Researcher: A lone tryptophan sits in the largely helical binding site of our target, a lysozyme inhibitor LprI family protein from Pseudomonadota.

The target sequence is: MHAKTSKALMAELTPARKKQLQTAQRLWLQYRDANCHFYADPDGGTAAGVAAADCVLQMTANRARELTGLR

The starting design, a 93-residue minibinder, is: DEEEEEDLDLDEEELEKKAKKIKKKLKKLLKKVKKIIKKKKKKKDPESKIIVALLERIAKRLKELIEEVSKAPFPKTIESAVEILAKYLKKLV

Co-folded model of the target and the binder:
């Protein structure tokens, strides 16, 4: 398990910097959901729903990798 | 104090518990996705081909998230994605 890497990074942040990151993440979540919902055509049936799910997973994995790369 | 999630305030034990729970859910979803891919591949219509392509991308990302969830500073972000996918998979079966 590599929780140590995330813990070491977060332990280096001041409370103010933690709040900035938490705020950014909360806004990013709202953006992810709205962005992926927009690309899922409500008239597109099953394929559109799966495309929306794919969009969510793509953005989530990319964001996690981005945040893991922060020092 | 309107914040619903404060992943960055979790201690090491809480993060470990959360990551384990999410990892189990990711693995269950990956198994379901693989089963659906096998069933849909038997169909040759264009819509089924599109769904299979998307599900194969989803399976790849699920494998990546399974490996990354223990390192993630925001495991709740991954958990919300799991919940969304689970709802869509229910509609497929």
């Amino acid at each position: 398990m590599h929780a140590k890497t995330s813990k070491a990074l977060m332990a280096e942040l001041t409370p103010a910097r933690k709040k900035q990151l938490q705020t950014a993440q909360r806004l990013w979540l709202q953006y992810r959901d709205a962005n992926c919902h927009f690309y899922a055509d409500p008239d597109g049936g099953t394929a559109a729903g799966v495309a929306a799910a794919d969009c969510v997973l793509q953005m989530t994995a990319n964001r996690a990798r981005e945040l893991t790369g922060l020092r | 104090d309107e914040e619903e999630e404060e992943d960055l305030d979790l201690d090491e034990e809480e993060l470990e518990k959360k990551a384990k729970k999410i990892k189990k859910k990711l693995k269950k979803l990956l198994k379901k996705v693989k089963k659906i891919i096998k069933k849909k591949k038997k169909k040759k219509d264009p819509e089924s081909k599109i769904i299979v392509a998307l599900l194969e991308r989803i399976a790849k990302r699920l494998k990546e998230l399974i490996e990354e969830v223990s390192k993630a500073p925001f495991p709740k972000t991954i958990e919300s994605a799991v919940e969304i996918l689970a709802k869509y998979l229910k509609k497929l079966v």

How do they meet?

Modeller: Binder helices 2 and 3 lie along the target helix spanning Thr46 to Thr68, and their connecting region reaches toward the target's Gln25, Trp28 and Arg32. All structures and effects here are computed predictions, not measurements.

Researcher: The first variant carries E64L and A72E. Binder Glu64, in helix 2, forms a salt bridge with target Arg65, and loop residue Ala72 grazes target Ser6. True or false: it is predicted to bind less tightly than the start.

Modeller: False; predicted binding is roughly equal, so the start remains the current lead. Leu64 has no lasting contact, while Glu72 makes a backbone hydrogen bond with target Ser6 and rests on Ala64. The bridge may be dispensable, or its loss offset.

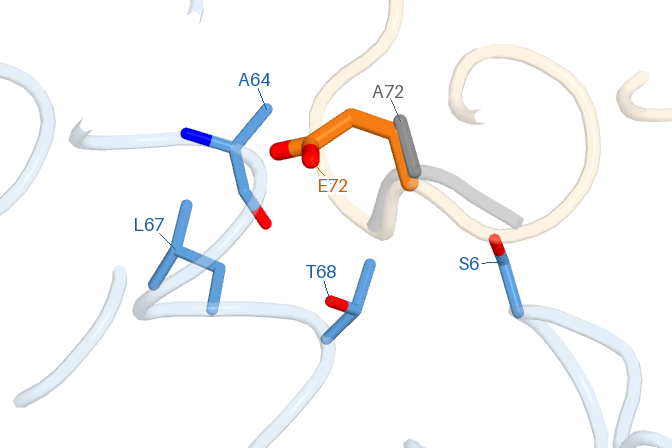
A72E is shown with the old side chain gray, the new one orange, and target Ser6, Ala64, Leu67 and Thr68 blue. In every panel, a dashed line is a polar contact in that particular model; the text follows the consensus of the predictions, so the two can differ.

Researcher: E64S changes that same glutamate, and A81D replaces a helix 3 alanine lying against target Thr60. How should this variant rank?

Modeller: Far below the current lead in predicted binding. Ser64 only brushes target Ala61, Asp81 pairs with target Arg32 and touches Val56, and the binder shifts. Since losing Glu64 is tolerated in the previous variant, I suspect the aspartate: burying a charge can cost more than a salt bridge repays.

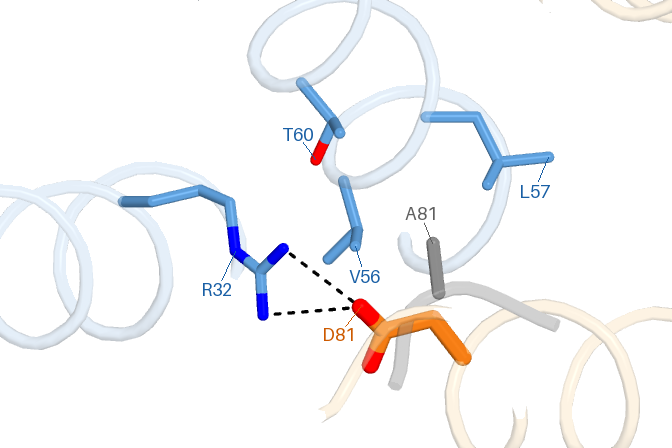
A81D is shown with target Arg32, Val56, Leu57 and Thr60.

Researcher: In helix 1, Glu12 pairs with target Lys7 and Glu16 has no steady partner; in helix 3, Leu92 touches target Thr46 and Val50. Tell me whether E12Y, E16W and L92Y together affect binding.

Modeller: They don't appear to in the prediction. Tyr12 lies against target Lys7, and Trp16 hardly reaches the target. Tyr92 covers target Gly45, Thr46 and Gly49, with a backbone hydrogen bond to Thr46. These rings may simply trade one peripheral contact for another.

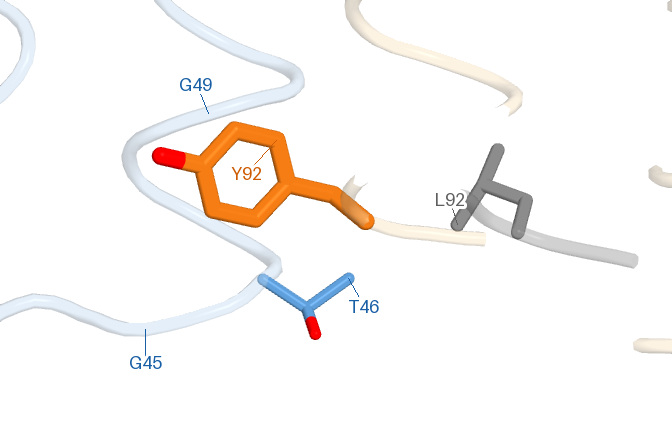
L92Y is shown with target Gly45, Thr46 and Gly49, the old binder overlaid on the new pose.

Researcher: E3K changes a loop residue with no steady contact. R57V removes a helix 2 salt bridge to target Asp54, and S80A a helix 3 hydrogen bond to target Arg32. Is predicted binding up, down or flat?

Modeller: Down, sharply. The binder can't be placed reliably, so its new contacts are unknown. Losing both polar links is a plausible cause, but no mutation can be singled out.

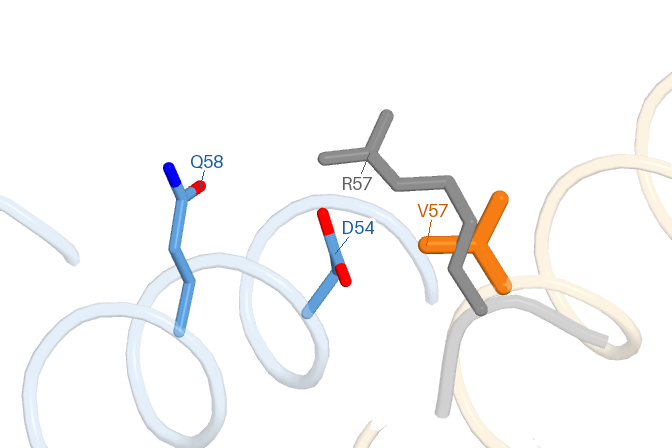
R57V is shown with target Asp54 and Gln58.

Researcher: Next come E12W, I58N and T77L. Glu12 pairs with target Lys7, and Ile58 in helix 2 sits on target Ala53, Asp54 and Leu57. Thr77 in helix 3 touches target Trp28 and hydrogen-bonds to Gln25 and, via backbone, Arg32. Is this predicted to strengthen or weaken binding?

Modeller: Predicted to weaken it. Trp12 meets target Ala3, Ser6 and Lys7. Leu77 loses the Gln25 bond but adds target Thr60, Arg63 and Ala64. Asn58 keeps only Leu57, and nearby binder Leu54 loses packing, so a polar residue in this greasy stretch may be the cause.

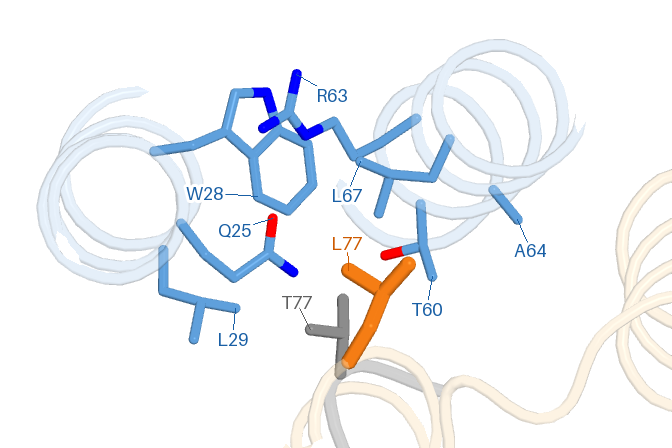
T77L is shown with target residues including Gln25, Trp28, Thr60, Arg63 and Ala64.

Researcher: Loop residue Asp9 skims target Gln22, and Leu85 in helix 3 skims target Ala53 and Leu57. Arg61 in helix 2 lies on target Leu57 and Gln58, hydrogen-bonding to the latter, close to Arg65. How would D9E, R61L and L85W change the interaction?

Modeller: They would be expected to weaken it greatly. Glu9 has no stable partner, Leu61 keeps the packing without the hydrogen bond, and Trp85 presses on Ala53 and Leu57. Binder Ile51 and Leu54 lose contacts, perhaps because the bulky indole props the helices apart.

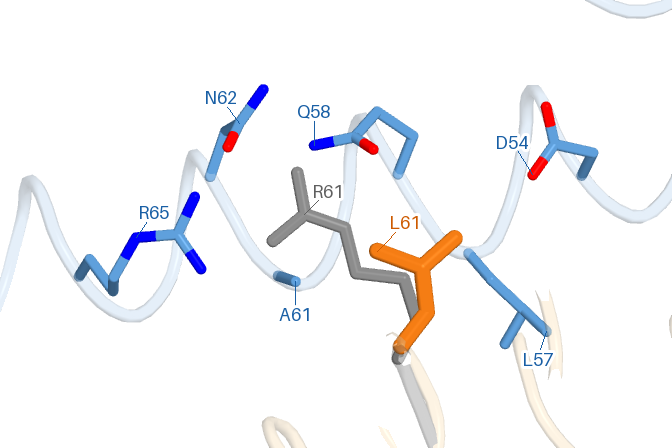
R61L is shown with target residues including Leu57, Gln58 and Arg65.

Researcher: S80E replaces the serine bonded to target Arg32, and L92Q the leucine on target Thr46 and Val50. True or false: this variant is modelled to bind less tightly.

Modeller: False; modelled binding is about equal. Gln92 keeps both neighbours, suggesting that this edge accepts a polar residue. Glu80 makes no steady contact, despite a charge that could suit Arg32.

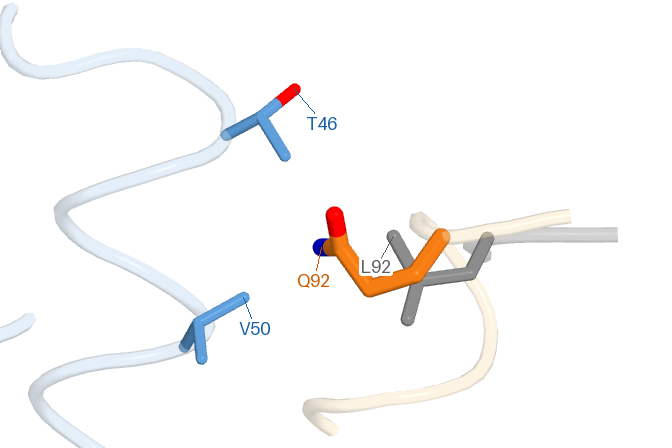
L92Q is shown with target Thr46 and Val50.

Researcher: R61H changes the arginine on target Leu57 and Gln58, and E68M a helix 2 glutamate bridged to target Arg65. Where should this variant rank against the current lead?

Modeller: Above it in predicted binding, so both mutations carry forward. His61 still lies on Leu57 and Gln58, without the like charge beside Arg65. Met68 spreads over target Ala61, Ala64, Arg65 and Leu70. A flexible nonpolar chain should suit that alanine-rich surface, and reduced repulsion may also help.

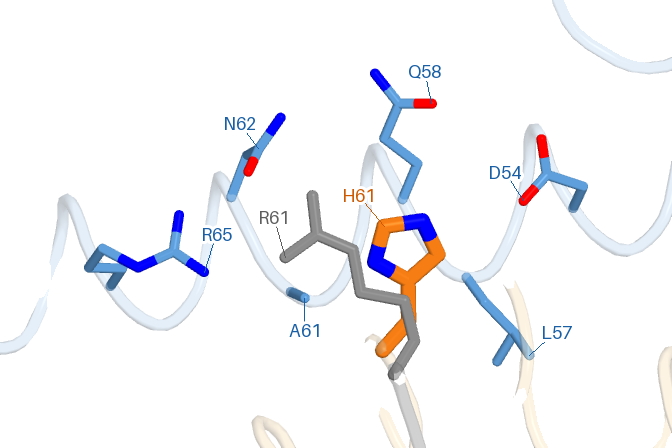
R61H is shown with target residues including Leu57, Gln58 and Arg65.

Researcher: H61R restores arginine where histidine touches target Leu57 and Gln58, and E64D shortens the acid paired with target Arg65. Tell me whether that affects binding.

Modeller: It doesn't appear to; the prediction is level, and the current lead stays. Asp64 keeps the bridge, and Arg61 regains both its Gln58 hydrogen bond and its closeness to Arg65. That hints that Met68 supplies the preceding gain, though E64D clouds the comparison.

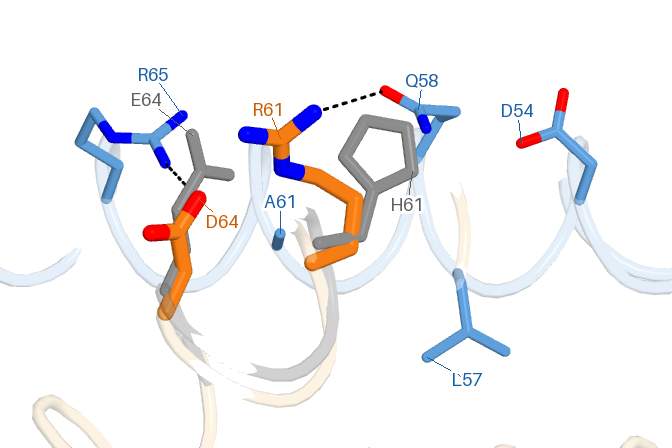
H61R and E64D are shown with target Asp54, Leu57, Gln58, Ala61 and Arg65.

Researcher: Consider L15Q, S70G and L85A. Leu15 in helix 1 has no regular contact, Ser70 near the end of helix 2 brushes target Ser6, and Leu85 now rests on target Leu57. Up, down or flat?

Modeller: Up, by prediction, and this becomes the current lead. Gln15 grazes target Lys7, and Gly70 has no steady partner. Ala85 fits against target Ala53 and Leu57, while binder Tyr88 gains a hydrogen bond to target His37 and contact with Ala40. A smaller residue at 85 may let helix 3 settle closer, consistent with the tryptophan variant, although its effect isn't isolated.

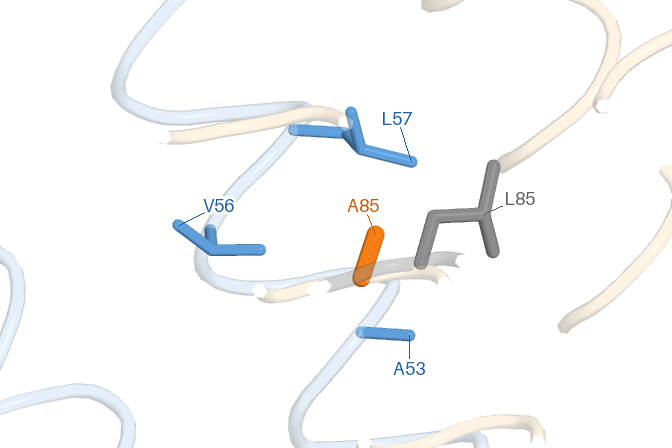
L85A is shown with target Ala53, Val56 and Leu57.

Researcher: E2V in the opening loop and K60G in helix 2 alter residues without stable target contacts; A72T alters an alanine now on target Ala64. Is the variant predicted to strengthen or weaken binding?

Modeller: Neither; predicted binding stays about the same. Val2 and Gly60 remain unengaged, and Thr72 exchanges Ala64 for a faint touch on target Ser6. That alanine contact seems to matter little.

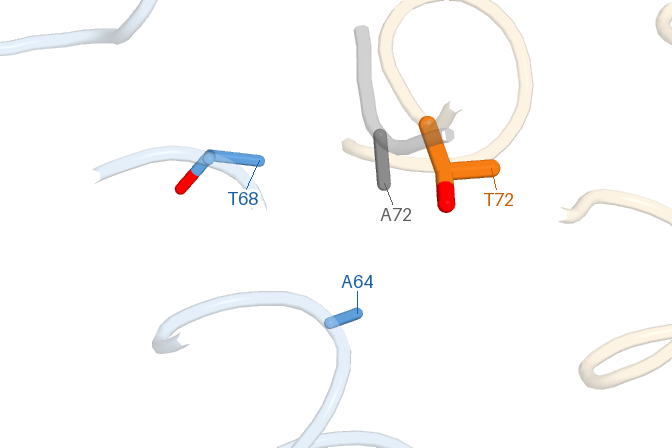
A72T is shown with target Ala64 and Thr68.

Researcher: Leu54 in helix 2 covers target Val50, Ala51 and Asp54, and Ile58 covers target Ala53, Asp54 and Leu57. Tyr88 in helix 3 bonds to target His37 and lies across Ala40, Gly49, Ala52 and Ala53. How would L54I, I58R and Y88L change the interaction?

Modeller: They would weaken it severely, according to the prediction. Of those partners, Ile54 retains only Val50, Arg58 keeps Ala53 and Leu57, and Leu88 keeps Ala52 and Ala53. Arg58 forms no salt bridge with Asp54. The combined loss of close fit and the His37 bond probably explains the drop.

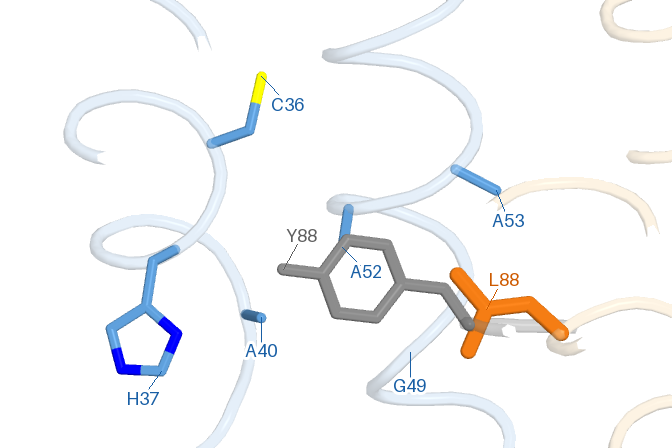
Y88L is shown with target residues including His37, Ala40, Gly49, Ala52 and Ala53.

Researcher: Now take L8R, K71R and A72V. Loop residue Leu8 touches target Met10 and Gln22, Lys71 ends helix 2 with a backbone-to-backbone bond to target Ser6, and Ala72 meets target Ala64. True or false: predicted binding is weaker.

Modeller: False; it is predicted to be much the same. Arg8 disengages, Arg71 lies against target Ala3 and Lys4, and Val72 keeps Ala64. Binder Gly70 takes over the Ser6 bond, which may cushion the change.

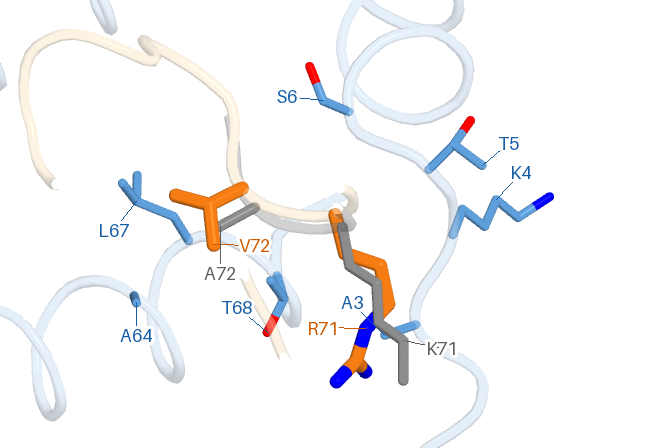
K71R and A72V are shown with target residues including Ala3, Lys4, Ser6 and Ala64.

Researcher: A72T again replaces the alanine on target Ala64, now with T77G. Thr77 bonds to target Gln25 and Arg32 and touches Trp28 and Leu29. How should this variant rank?

Modeller: Level with the current lead in predicted binding. Thr72 only skims target Ser6, Leu67 and Thr68, and Gly77 keeps just the backbone bond to Arg32. The Thr77 side chain seems dispensable, though binder Glu12 regains its bridge to target Lys7 and might compensate.

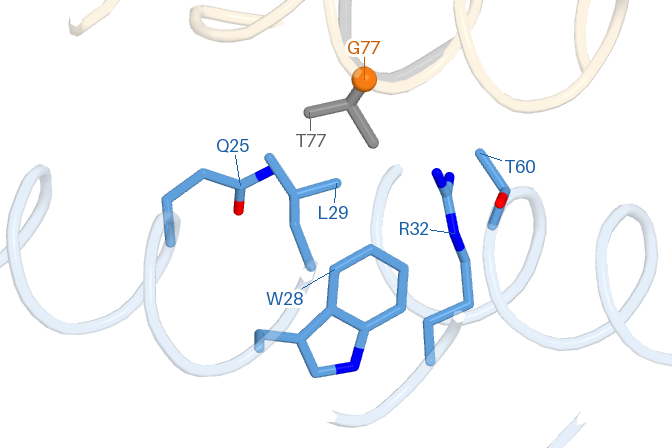
T77G is shown with target Gln25, Trp28, Leu29, Arg32 and Thr60.

Researcher: In the current lead, Glu3 forms a salt bridge with target Arg26, and Glu12 leans on target Lys7. Tell me whether E3L with E12Y affects binding.

Modeller: Not appreciably, as modelled. Leu3 loses the bridge, and Tyr12 stays against Lys7. A charge pair on a presumably mobile tail may be worth little.

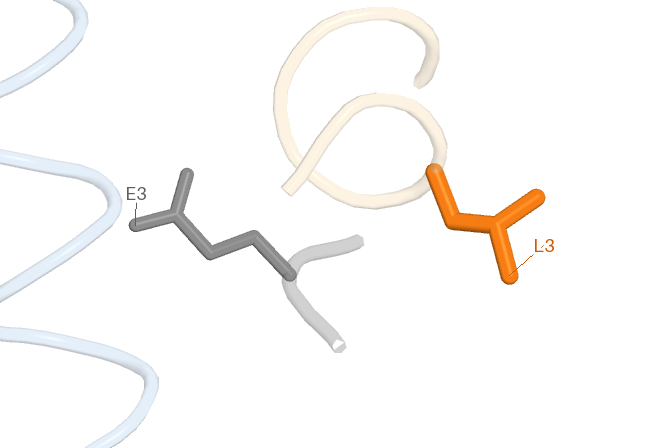
E3L is shown with the old binder overlaid on the new pose and no target residue near enough to draw.

Researcher: E4V is in the opening loop and A86E in helix 3; neither original residue holds a target contact. Up, down or flat?

Modeller: Flat, in the prediction. Glu86 stays unengaged. Val4 reaches target Gln22 and Gln25, but binder Phe74 loses Gln22, so gain and loss may cancel.

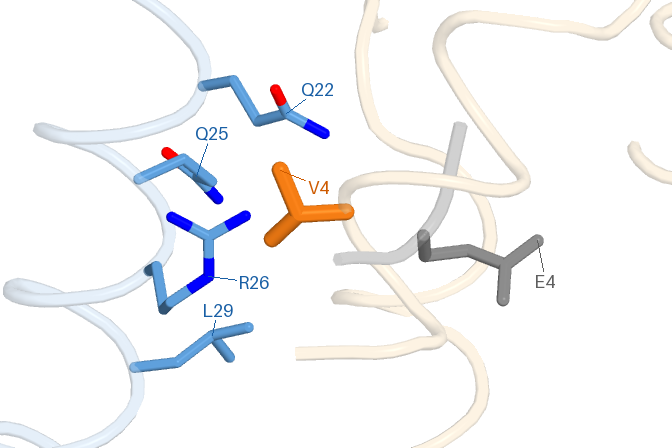
E4V is shown with target Gln22, Gln25, Arg26 and Leu29.

Researcher: Binder Glu2 has no steady partner, Glu3 pairs with target Arg26, and Ser80 bonds to target Arg32. Are E2Q, E3R and S80P predicted to strengthen or weaken binding?

Modeller: Predicted to weaken it. Gln2 and Arg3 hold no contacts, Pro80 scarcely reaches Arg32, and binder Tyr88 loses its bond to target His37. Other variants tolerate losing either the Arg26 bridge or the serine's bond, so I suspect proline distorts helix 3. Repulsion between Arg3 and Arg26 could contribute.

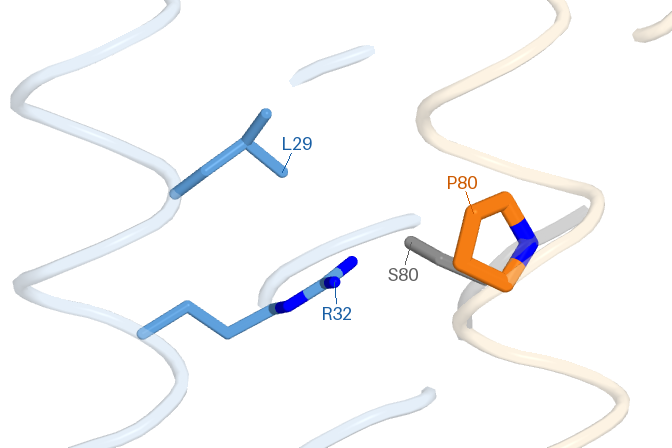
S80P is shown with target Leu29 and Arg32.

Researcher: Which design is best overall?

Modeller: The one carrying L15Q, R61H, E68M, S70G and L85A. Its predicted binding is far better than the start's, and its interface is modelled with confidence.

Its sequence is: DEEEEEDLDLDEEEQEKKAKKIKKKLKKLLKKVKKIIKKKKKKKDPESKIIVALLERIAKHLKELIEMVGKAPFPKTIESAVEIAAKYLKKLV

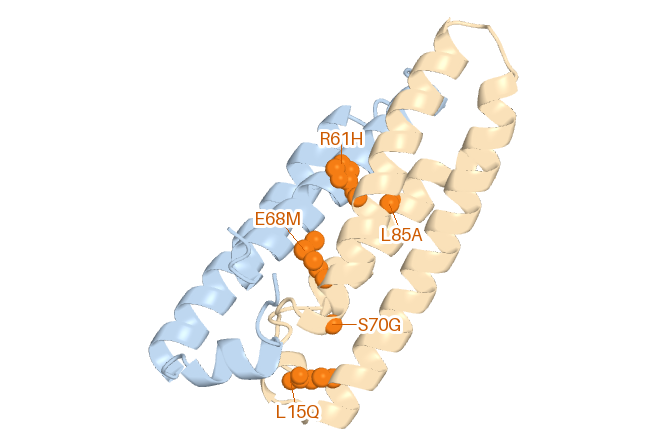
The final complex is shown with the target pale blue, the binder pale orange, and side chains that differ from the start as orange spheres.

Researcher: What does this target want from a binder?

Modeller: The predictions favor close nonpolar packing along the target helix from Val50 to Ala64. Binder Leu54, Ile58 and Leu65 supply it, with Met68 extending the patch. On helix 3 they favor small residues at 81 and 85, and a tyrosine at 88 that covers small target residues and reaches His37. Binder Pro73 and Phe74 cover target Leu67, though no variant tests them.

Among polar links, binder Arg57 to target Asp54 looks worth keeping, while binder positions 64, 72 and 92 and the tested sites in helix 1 seem permissive. The predictions argue against polar or charged residues at 58, an acid at 81, a bulky ring at 85 and proline at 80. Each of those appears alongside other mutations, so these preferences remain inferences.